Designing a minibinder against a DUF4116 domain-containing protein

The target is a DUF4116 domain-containing protein from Bacillota.

Target sequence: MNWDSKEEVLEAVTDYPSLLEYASERLKDDKDVVLVTIRKNGWALRLASKRLKDDKEVVLEAVKNNGDVLQFASERLKDDKEVVLAAIKENGMTLAFVSERLRDDKDIVLEALKNNRYVFCFASERLRKLLAKVN

Starting binder sequence: NRKYELVKDFLEKYQGPGKEAFKELLEKLDKAENPEEAIEAAMYIIVEIKKVLGEATPEELSSENRKKFKELIDILYQAADETANQ

Predicted structure:
């Protein structure tokens, strides 16, 4: 196996996404390779380059597959409302990985609570007090 | 709660990544004075488990421990449900 061969790595990760770990750094920075792998298993985002962890298309694909992988996204994308909503719709626990700013966003927090009633503790202090008063 | 004790029994013996964070979180669980505090501690333990599962290498976390961590997440949700109903 040549781990710097795009063709050979694409064949390998199609069947076994975890093999992306052995790919060269060049191929972990190759958007085609990473997207093919992520479509099979969103956890592959962990193995992608820093640049691709800041790529909105790549991260959207990954969090739609598994919301928990939001933890591997760049800080910029953890503060991106579209990315965060996609992740939260897949898994409400992802509120734990969202930026502080968006933990203070009522729409984001209410969406997370639809999916998991126990994630209230990850909301901002302001929202926790505000929402507790209504009830 | 028997389920919280099962989680505690495993995490107290655990020696891998996240050990110090689990120790802190187990202390918070032990000190919980009401159902809300216990559930909060349980949710933070779940988050720490997810971080460990995501970041640990095969050398740092065995396949056996990965399976156990997935089981602990389920046990913690069940414990939270029971706590919320008490």
């Amino acid at each position: 196996m040549n781990w710097d061969s795009k063709e050979e790595v694409l064949e390998a990760v199609t069947d076994y996404p975890s093999l992306l770990e052995y790919a060269s750094e060049r191929l972990k920075d190759d958007k085609d390779v990473v997207l093919v792998t992520i479509r099979k298993n969103g956890w592959a985002l962990r193995l992608a380059s820093k640049r691709l962890k800041d790529d909105k298309e790549v991260v959207l694909e990954a969090v739609k597959n598994n919301g928990d992988v939001l933890q591997f996204a760049s800080e910029r994308l953890k503060d991106d409302k579209e990315v965060v909503l996609a992740a939260i719709k897949e898994n409400g626990m992802t509120l734990a990985f969202v930026s502080e700013r968006l933990r203070d966003d009522k729409d984001i927090v209410l969406e997370a609570l639809k999916n998991n009633r126990y994630v209230f503790c990850f909301a901002s202090e302001r929202l926790r007090k505000l929402l507790a008063k209504v009830n | 709660n028997r389920k919280y004790e099962l989680v505690k029994d495993f995490l107290e013996k655990y020696q891998g990544p996240g050990k110090e964070a689990f120790k802190e979180l187990l202390e918070k669980l032990d000190k919980a004075e009401n159902p809300e505090e216990a559930i909060e501690a349980a949710m933070y333990i779940i988050v720490e488990i997810k971080k460990v599962l995501g970041e640990a290498t095969p050398e740092e976390l065995s396949s056996e421990n990965r399976k156990k961590f997935k089981e602990l997440i389920d046990i913690l949700y069940q414990a939270a449900d029971e706590t919320a109903n008490q």

All structures and binding effects described here are computed rather than measured.

The first mutant changes the binder's V to L at position 47, K to R at 50 and A to I at 80. V47 rests against target A96, F97 and F122, K50 forms a salt bridge with target D68, and A80 touches target Y118. Might this mutant be expected to bind more poorly? No, it should bind better, and it becomes the current lead. L47 trades A96 for target M93, while R50 and I80 keep their partners. Larger side chains may fill the interface more fully, though no single mutation can take the credit.

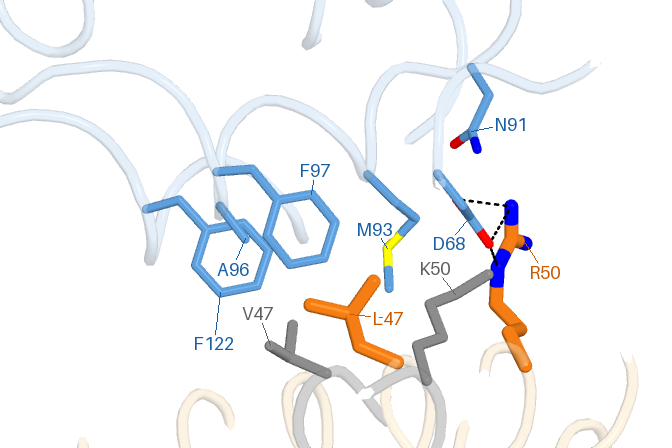
Positions 47 (V to L) and 50 (K to R) near target D68, M93, F97 and F122, with old side chains gray, new ones orange and target residues blue. Only one of the repeated predictions is pictured each time, with dashes for its possible hydrogen bonds; a bond that most other predictions lack is treated as absent in the text.

Next comes M to K at position 43. The binder's M43 nestles among target M93, Y118, V119, C121 and F122. How does the mutant compare with the current lead? It is predicted to bind far worse, and no reliable bound arrangement emerges. This greasy pocket probably cannot accommodate a charge.

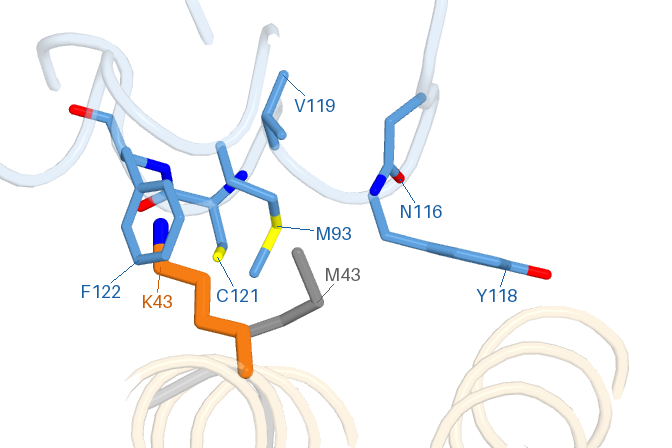
M to K at position 43, overlaid on the earlier design's pose, near target M93, Y118 and F122.

The binder's Y77 hydrogen-bonds to target N116 and lies against Y118. Does binding go up, go down or stay flat after Y to A at position 77? Down, by prediction. Alanine makes no lasting contact and seems too short to reach the target.

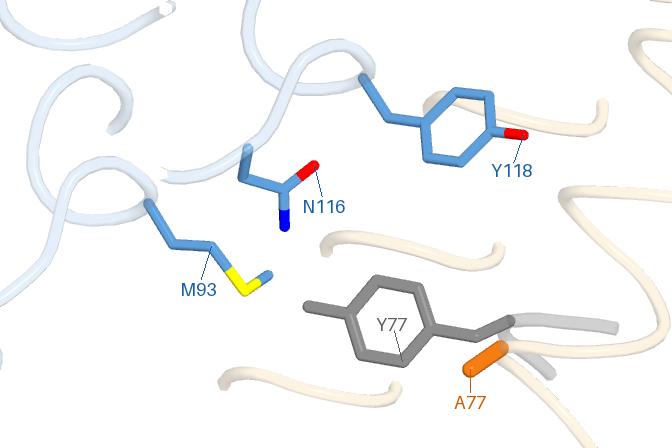
Y to A at position 77, near target M93, N116 and Y118.

Now take E to P at position 55, D to N at 81 and A to V at 84. E55 touches target W43 and pairs with R46, D81 pairs with target R117 and hydrogen-bonds to Y118, and A84 grazes Y118. Is this mutant worth prioritizing? Not particularly, since predicted binding is about the same, and the current lead stays. Both salt bridges go, but P55 still touches W43, N81 hydrogen-bonds to R117 and Y118, and V84 settles against Y118. The bridges may be dispensable, or gains may offset losses.

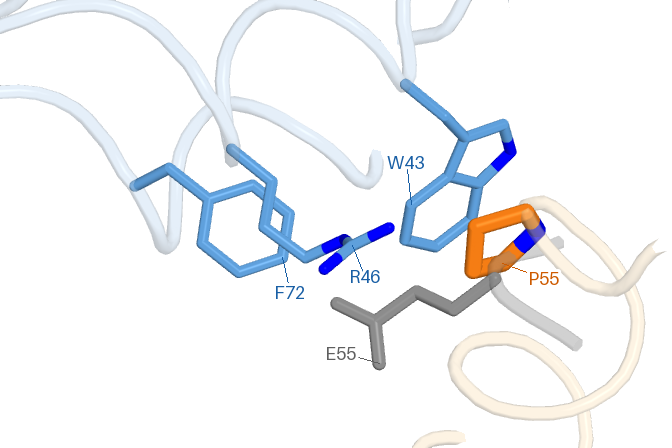
E to P at position 55, near target W43, R46 and F72.

Would M to F at position 43, in the pocket around target Y118 and F122, outcompete the current lead? No, it is predicted to lose by a wide margin. The ring reaches target N116 but misses V119 and C121, and binder L47 loses target F122. A rigid ring apparently fits less well than flexible methionine.

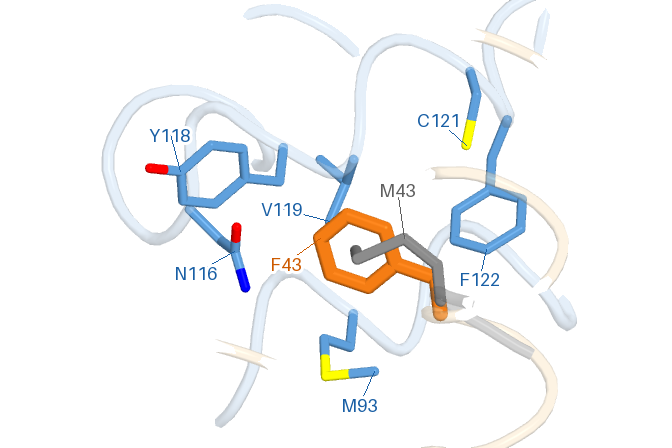
M to F at position 43, near target Y118, V119, C121 and F122.

D to L at position 81 replaces the binder's polar link to target R117 and Y118. Should we expect poorer binding? Yes, the prediction is poorer. Leucine still leans on Y118 but offers neither a salt bridge nor a hydrogen bond. Since asparagine was tolerated in a combination, hydrogen bonding may matter more than charge.

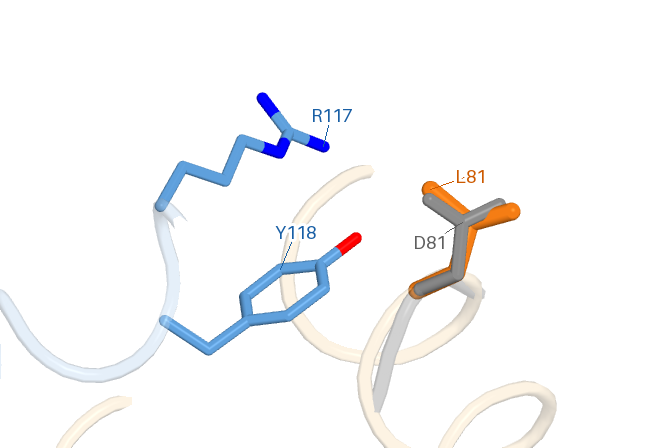
D to L at position 81, beside target R117 and Y118.

Consider Y to A at position 44, L to Y at 47 and A to G at 84. Y44 and L47 both touch target F122, L47 also meets M93 and F97, and A84 brushes target Y118. Where does this mutant stand against the current lead? Its predicted binding is far worse, with no dependable placement on the target. Lost packing, crowding by tyrosine and a helix loosened by glycine could each contribute.

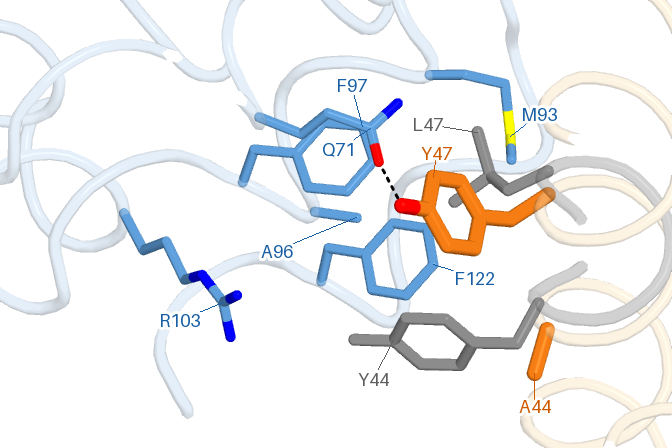
L to Y at position 47 and Y to A at 44, near target M93, F97 and F122.

Another mutant has D to E at position 30, R to K at 50 and E to K at 55. D30 makes no lasting target contact, R50 pairs with target D68, and E55 with target R46. Is binding up, down or flat? The prediction is down. E30 stays out of contact and K50 keeps its salt bridge, while K55 lies against target W43, R46 and F72, and binder K51 loses F72. A positive charge beside R46 may be unfavorable, though the return to lysine at 50 could also matter.

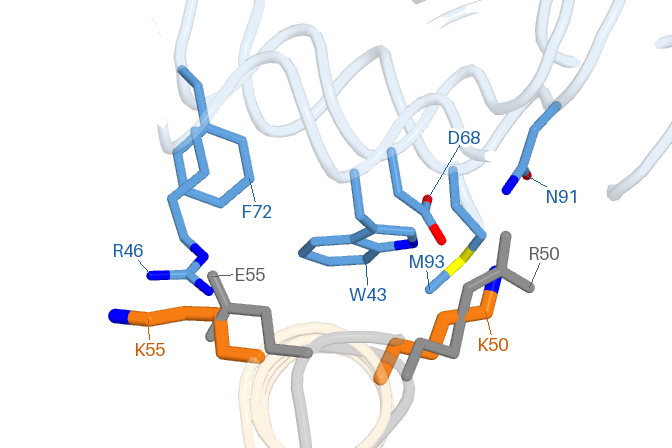
E to K at position 55 and R to K at 50, near target W43, R46 and D68.

Should we prioritize E to K at position 40, M to F at 43 and G to D at 54? E40 touches target C121, M43 fills its pocket, and G54 skims target W43. No, predicted binding falls steeply. K40 adds contact with target F122 and D54 hydrogen-bonds to target W43 and N66, but binder L47 again loses F122. Phenylalanine at 43 was costly alone and may explain the drop.

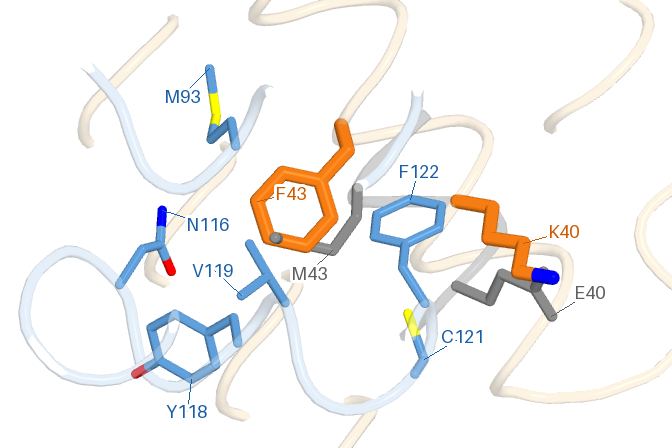
M to F at position 43 and E to K at 40, near target Y118, C121 and F122.

Then come Y to A at position 44, Y to F at 77 and D to E at 81, whose present partners include target F122, N116 and R117, respectively. Could this mutant outcompete the current lead? No, it is expected to bind worse. A44 loses contact, and F77 and E81 only brush the target. The missing packing and polar bonds probably share the blame.

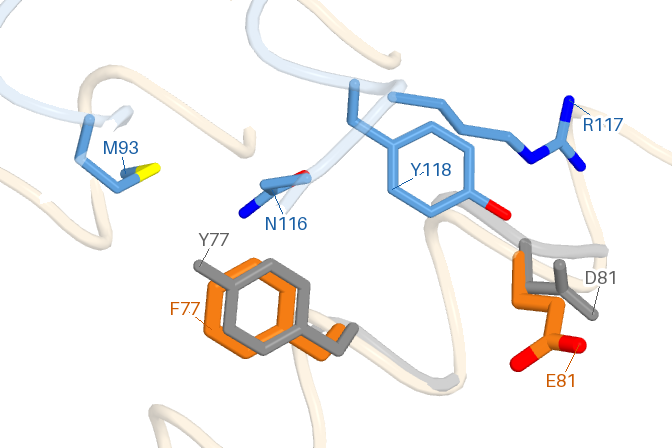
D to E at position 81 and Y to F at 77, near target N116, R117 and Y118.

E to V at position 55 replaces the glutamate that touches target W43 and forms a salt bridge with R46. Might this mutant bind more poorly? No, it is predicted to bind better and becomes the current lead, retaining the earlier L47, R50 and I80. Valine lies against both W43 and R46 without the bridge. A compact nonpolar group may suit the tryptophan ring and the arginine's hydrocarbon stem better than a charged one.

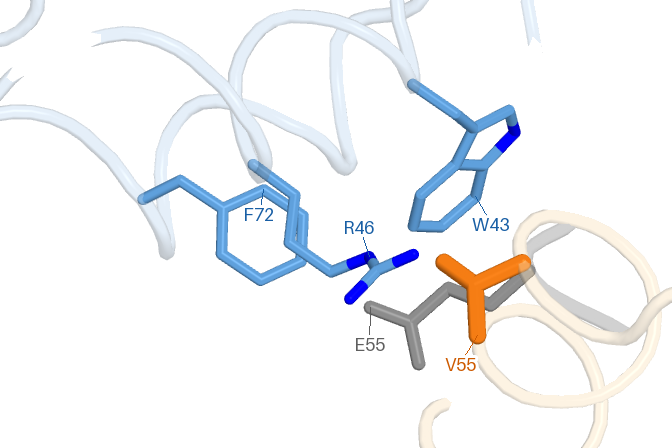
E to V at position 55, near target W43, R46 and F72.

After M to Y at position 43, where methionine spans the pocket from target M93 to C121, how does the binder compare with the current lead? It is modelled as binding far worse. Tyrosine hydrogen-bonds to target N116 but misses V119 and C121, while binder Y77 loses its own bond to N116 and binder L47 loses target F122. As with phenylalanine, the ring seems to disturb its neighbors.

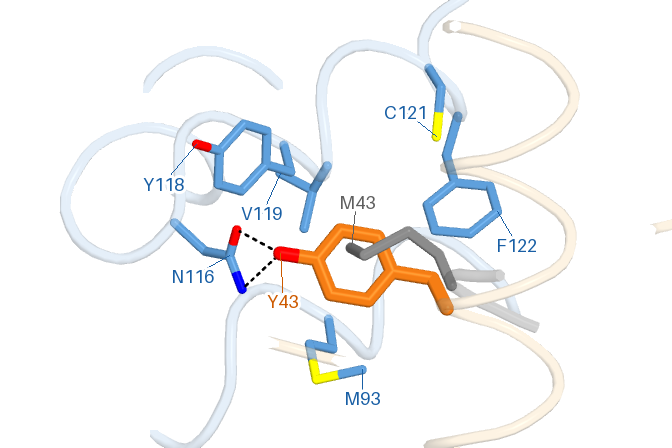
M to Y at position 43, near target N116, Y118, C121 and F122.

In the current lead, R50 pairs with target D68, hydrogen-bonds to N91 and rests on M93. Which way does binding move after R to H at position 50: up, down or neither? Sharply down, in the prediction. Histidine only grazes target W43, D68 and M93, probably because it is too short and mostly uncharged.

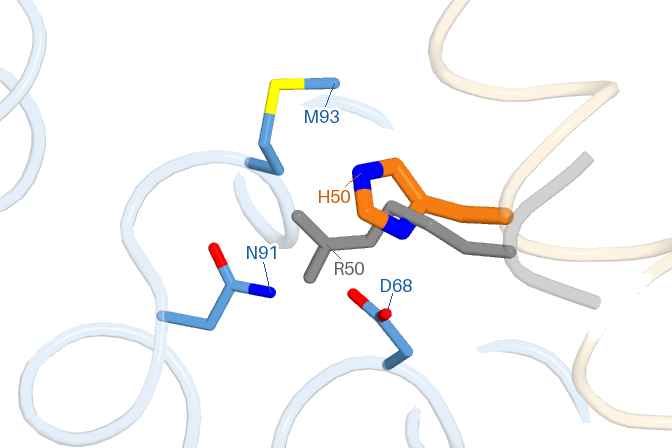
R to H at position 50, near target D68, N91 and M93.

Try I to Y at position 46, R to V at 50 and N to F at 85. Binder I46 touches target M93, R50 holds target D68 and N91, and N85 is just within reach of target R117. Does this mutant deserve priority? No, predicted binding drops greatly. Y46 keeps M93 and F85 lies against R117, but V50 touches only target W43, and binder Y77 loses its hydrogen bond. Losing arginine's polar bonds is a plausible cause, though it is not isolated here.

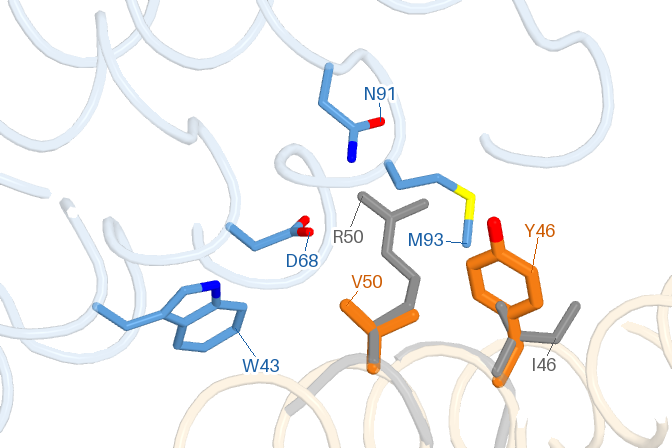
R to V at position 50 and I to Y at 46, near target W43, D68, N91 and M93.

Would Y to W at position 77, replacing the hydrogen-bond partner of target N116, outcompete the current lead? Plausibly not, as the two are predicted to be evenly matched, and tyrosine stays. Tryptophan gives up that bond but lies against target M93 and Y118. Such packing, beyond alanine's reach, may make up the difference.

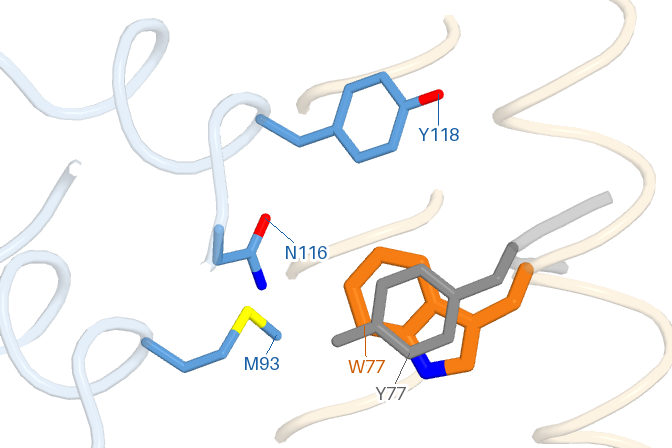
Y to W at position 77, near target M93, N116 and Y118.

The binder's G54 makes only glancing contact with target W43. Might G to W at position 54 weaken binding? Yes, much poorer binding is expected. The new ring presses against W43, and binder Y44 gains a hydrogen bond to target R103. These contacts do not explain the loss, but there may be little room for a side chain here.

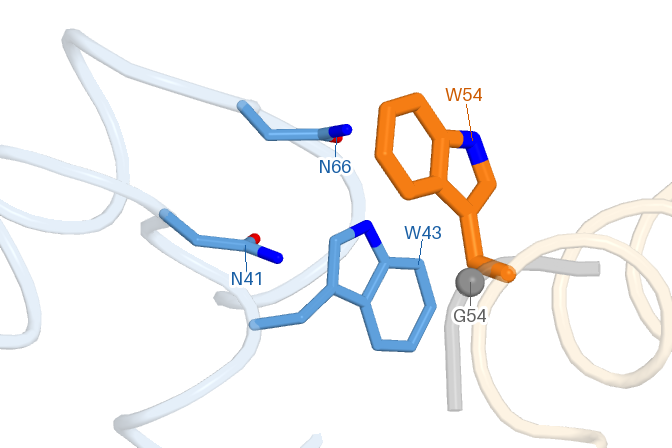
G to W at position 54, near target N41, W43 and N66.

Now combine L to F at position 47, K to E at 51 and D to E at 81. L47 touches target M93, F97 and F122, K51 lies on target W43 and F72, and D81 hydrogen-bonds to target Y118. How does this compare with the current lead? It is predicted to bind far worse. E81 keeps its hydrogen bond and pairs with target R117, but F47 swaps F122 for target D68, E51 loses F72, and binder M43 loses target V119 and C121. Disrupted central packing is a likely cause.

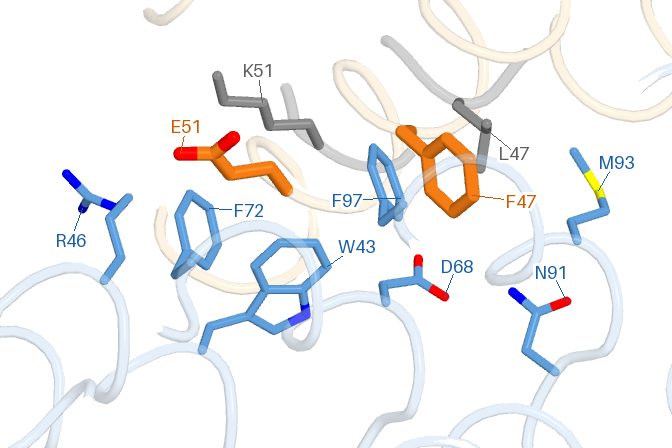
L to F at position 47 and K to E at 51, near target W43, D68, F72 and F97.

Take Y to D at position 44, G to L at 54 and Y to F at 77, which now meet target F122, W43 and N116, respectively. Does binding rise, fall or hold? It is predicted to fall a long way. D44 and F77 scarcely reach the target, L54 presses on W43, and binder K51 loses target W43 and F72. Crowding at 54 would fit the tryptophan result, but all three mutations could contribute.

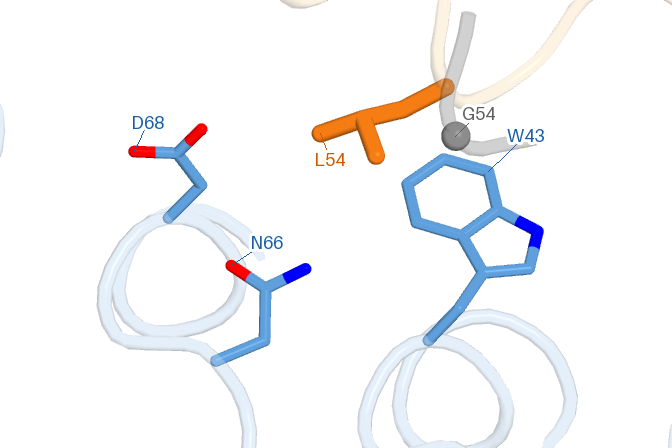
G to L at position 54, near target W43, N66 and D68.

The best design overall carries V to L at position 47, K to R at 50, E to V at 55 and A to I at 80. It is predicted to bind far better than the starting binder, with a confidently modelled interface.

Final binder sequence: NRKYELVKDFLEKYQGPGKEAFKELLEKLDKAENPEEAIEAAMYIILEIRKVLGVATPEELSSENRKKFKELIDILYQAIDETANQ

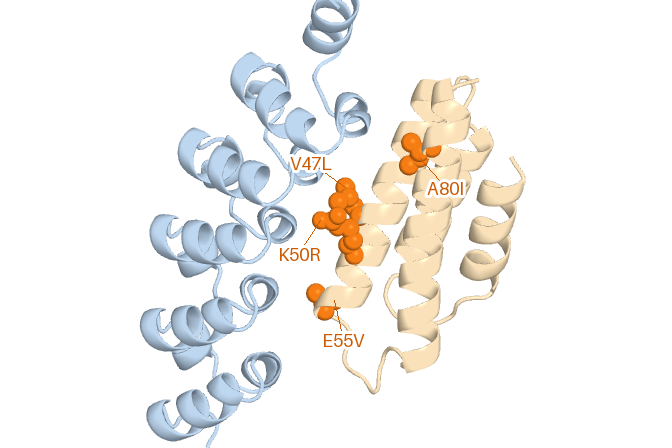
The final complex, with the target pale blue, the binder pale orange and side chains that differ from the start as orange spheres.

The predictions favor a nonpolar center, with flexible methionine at binder position 43 among target M93, Y118, V119, C121 and F122. Leucine at 47, tyrosine at 44 and isoleucine at 80 surround it, though none is tested alone. They also favor arginine at 50 to reach target D68 and N91, and compact valine at 55 against target W43 and R46. Position 77 appears to need a large side chain that hydrogen-bonds or packs well, such as tyrosine or tryptophan, and 81 a short hydrogen-bonding one, such as aspartate, beside target Y118. The predictions argue against lysine or aromatic rings at 43, shorter replacements at 50, bulk in place of glycine at 54 and, less certainly, aromatic rings at 47.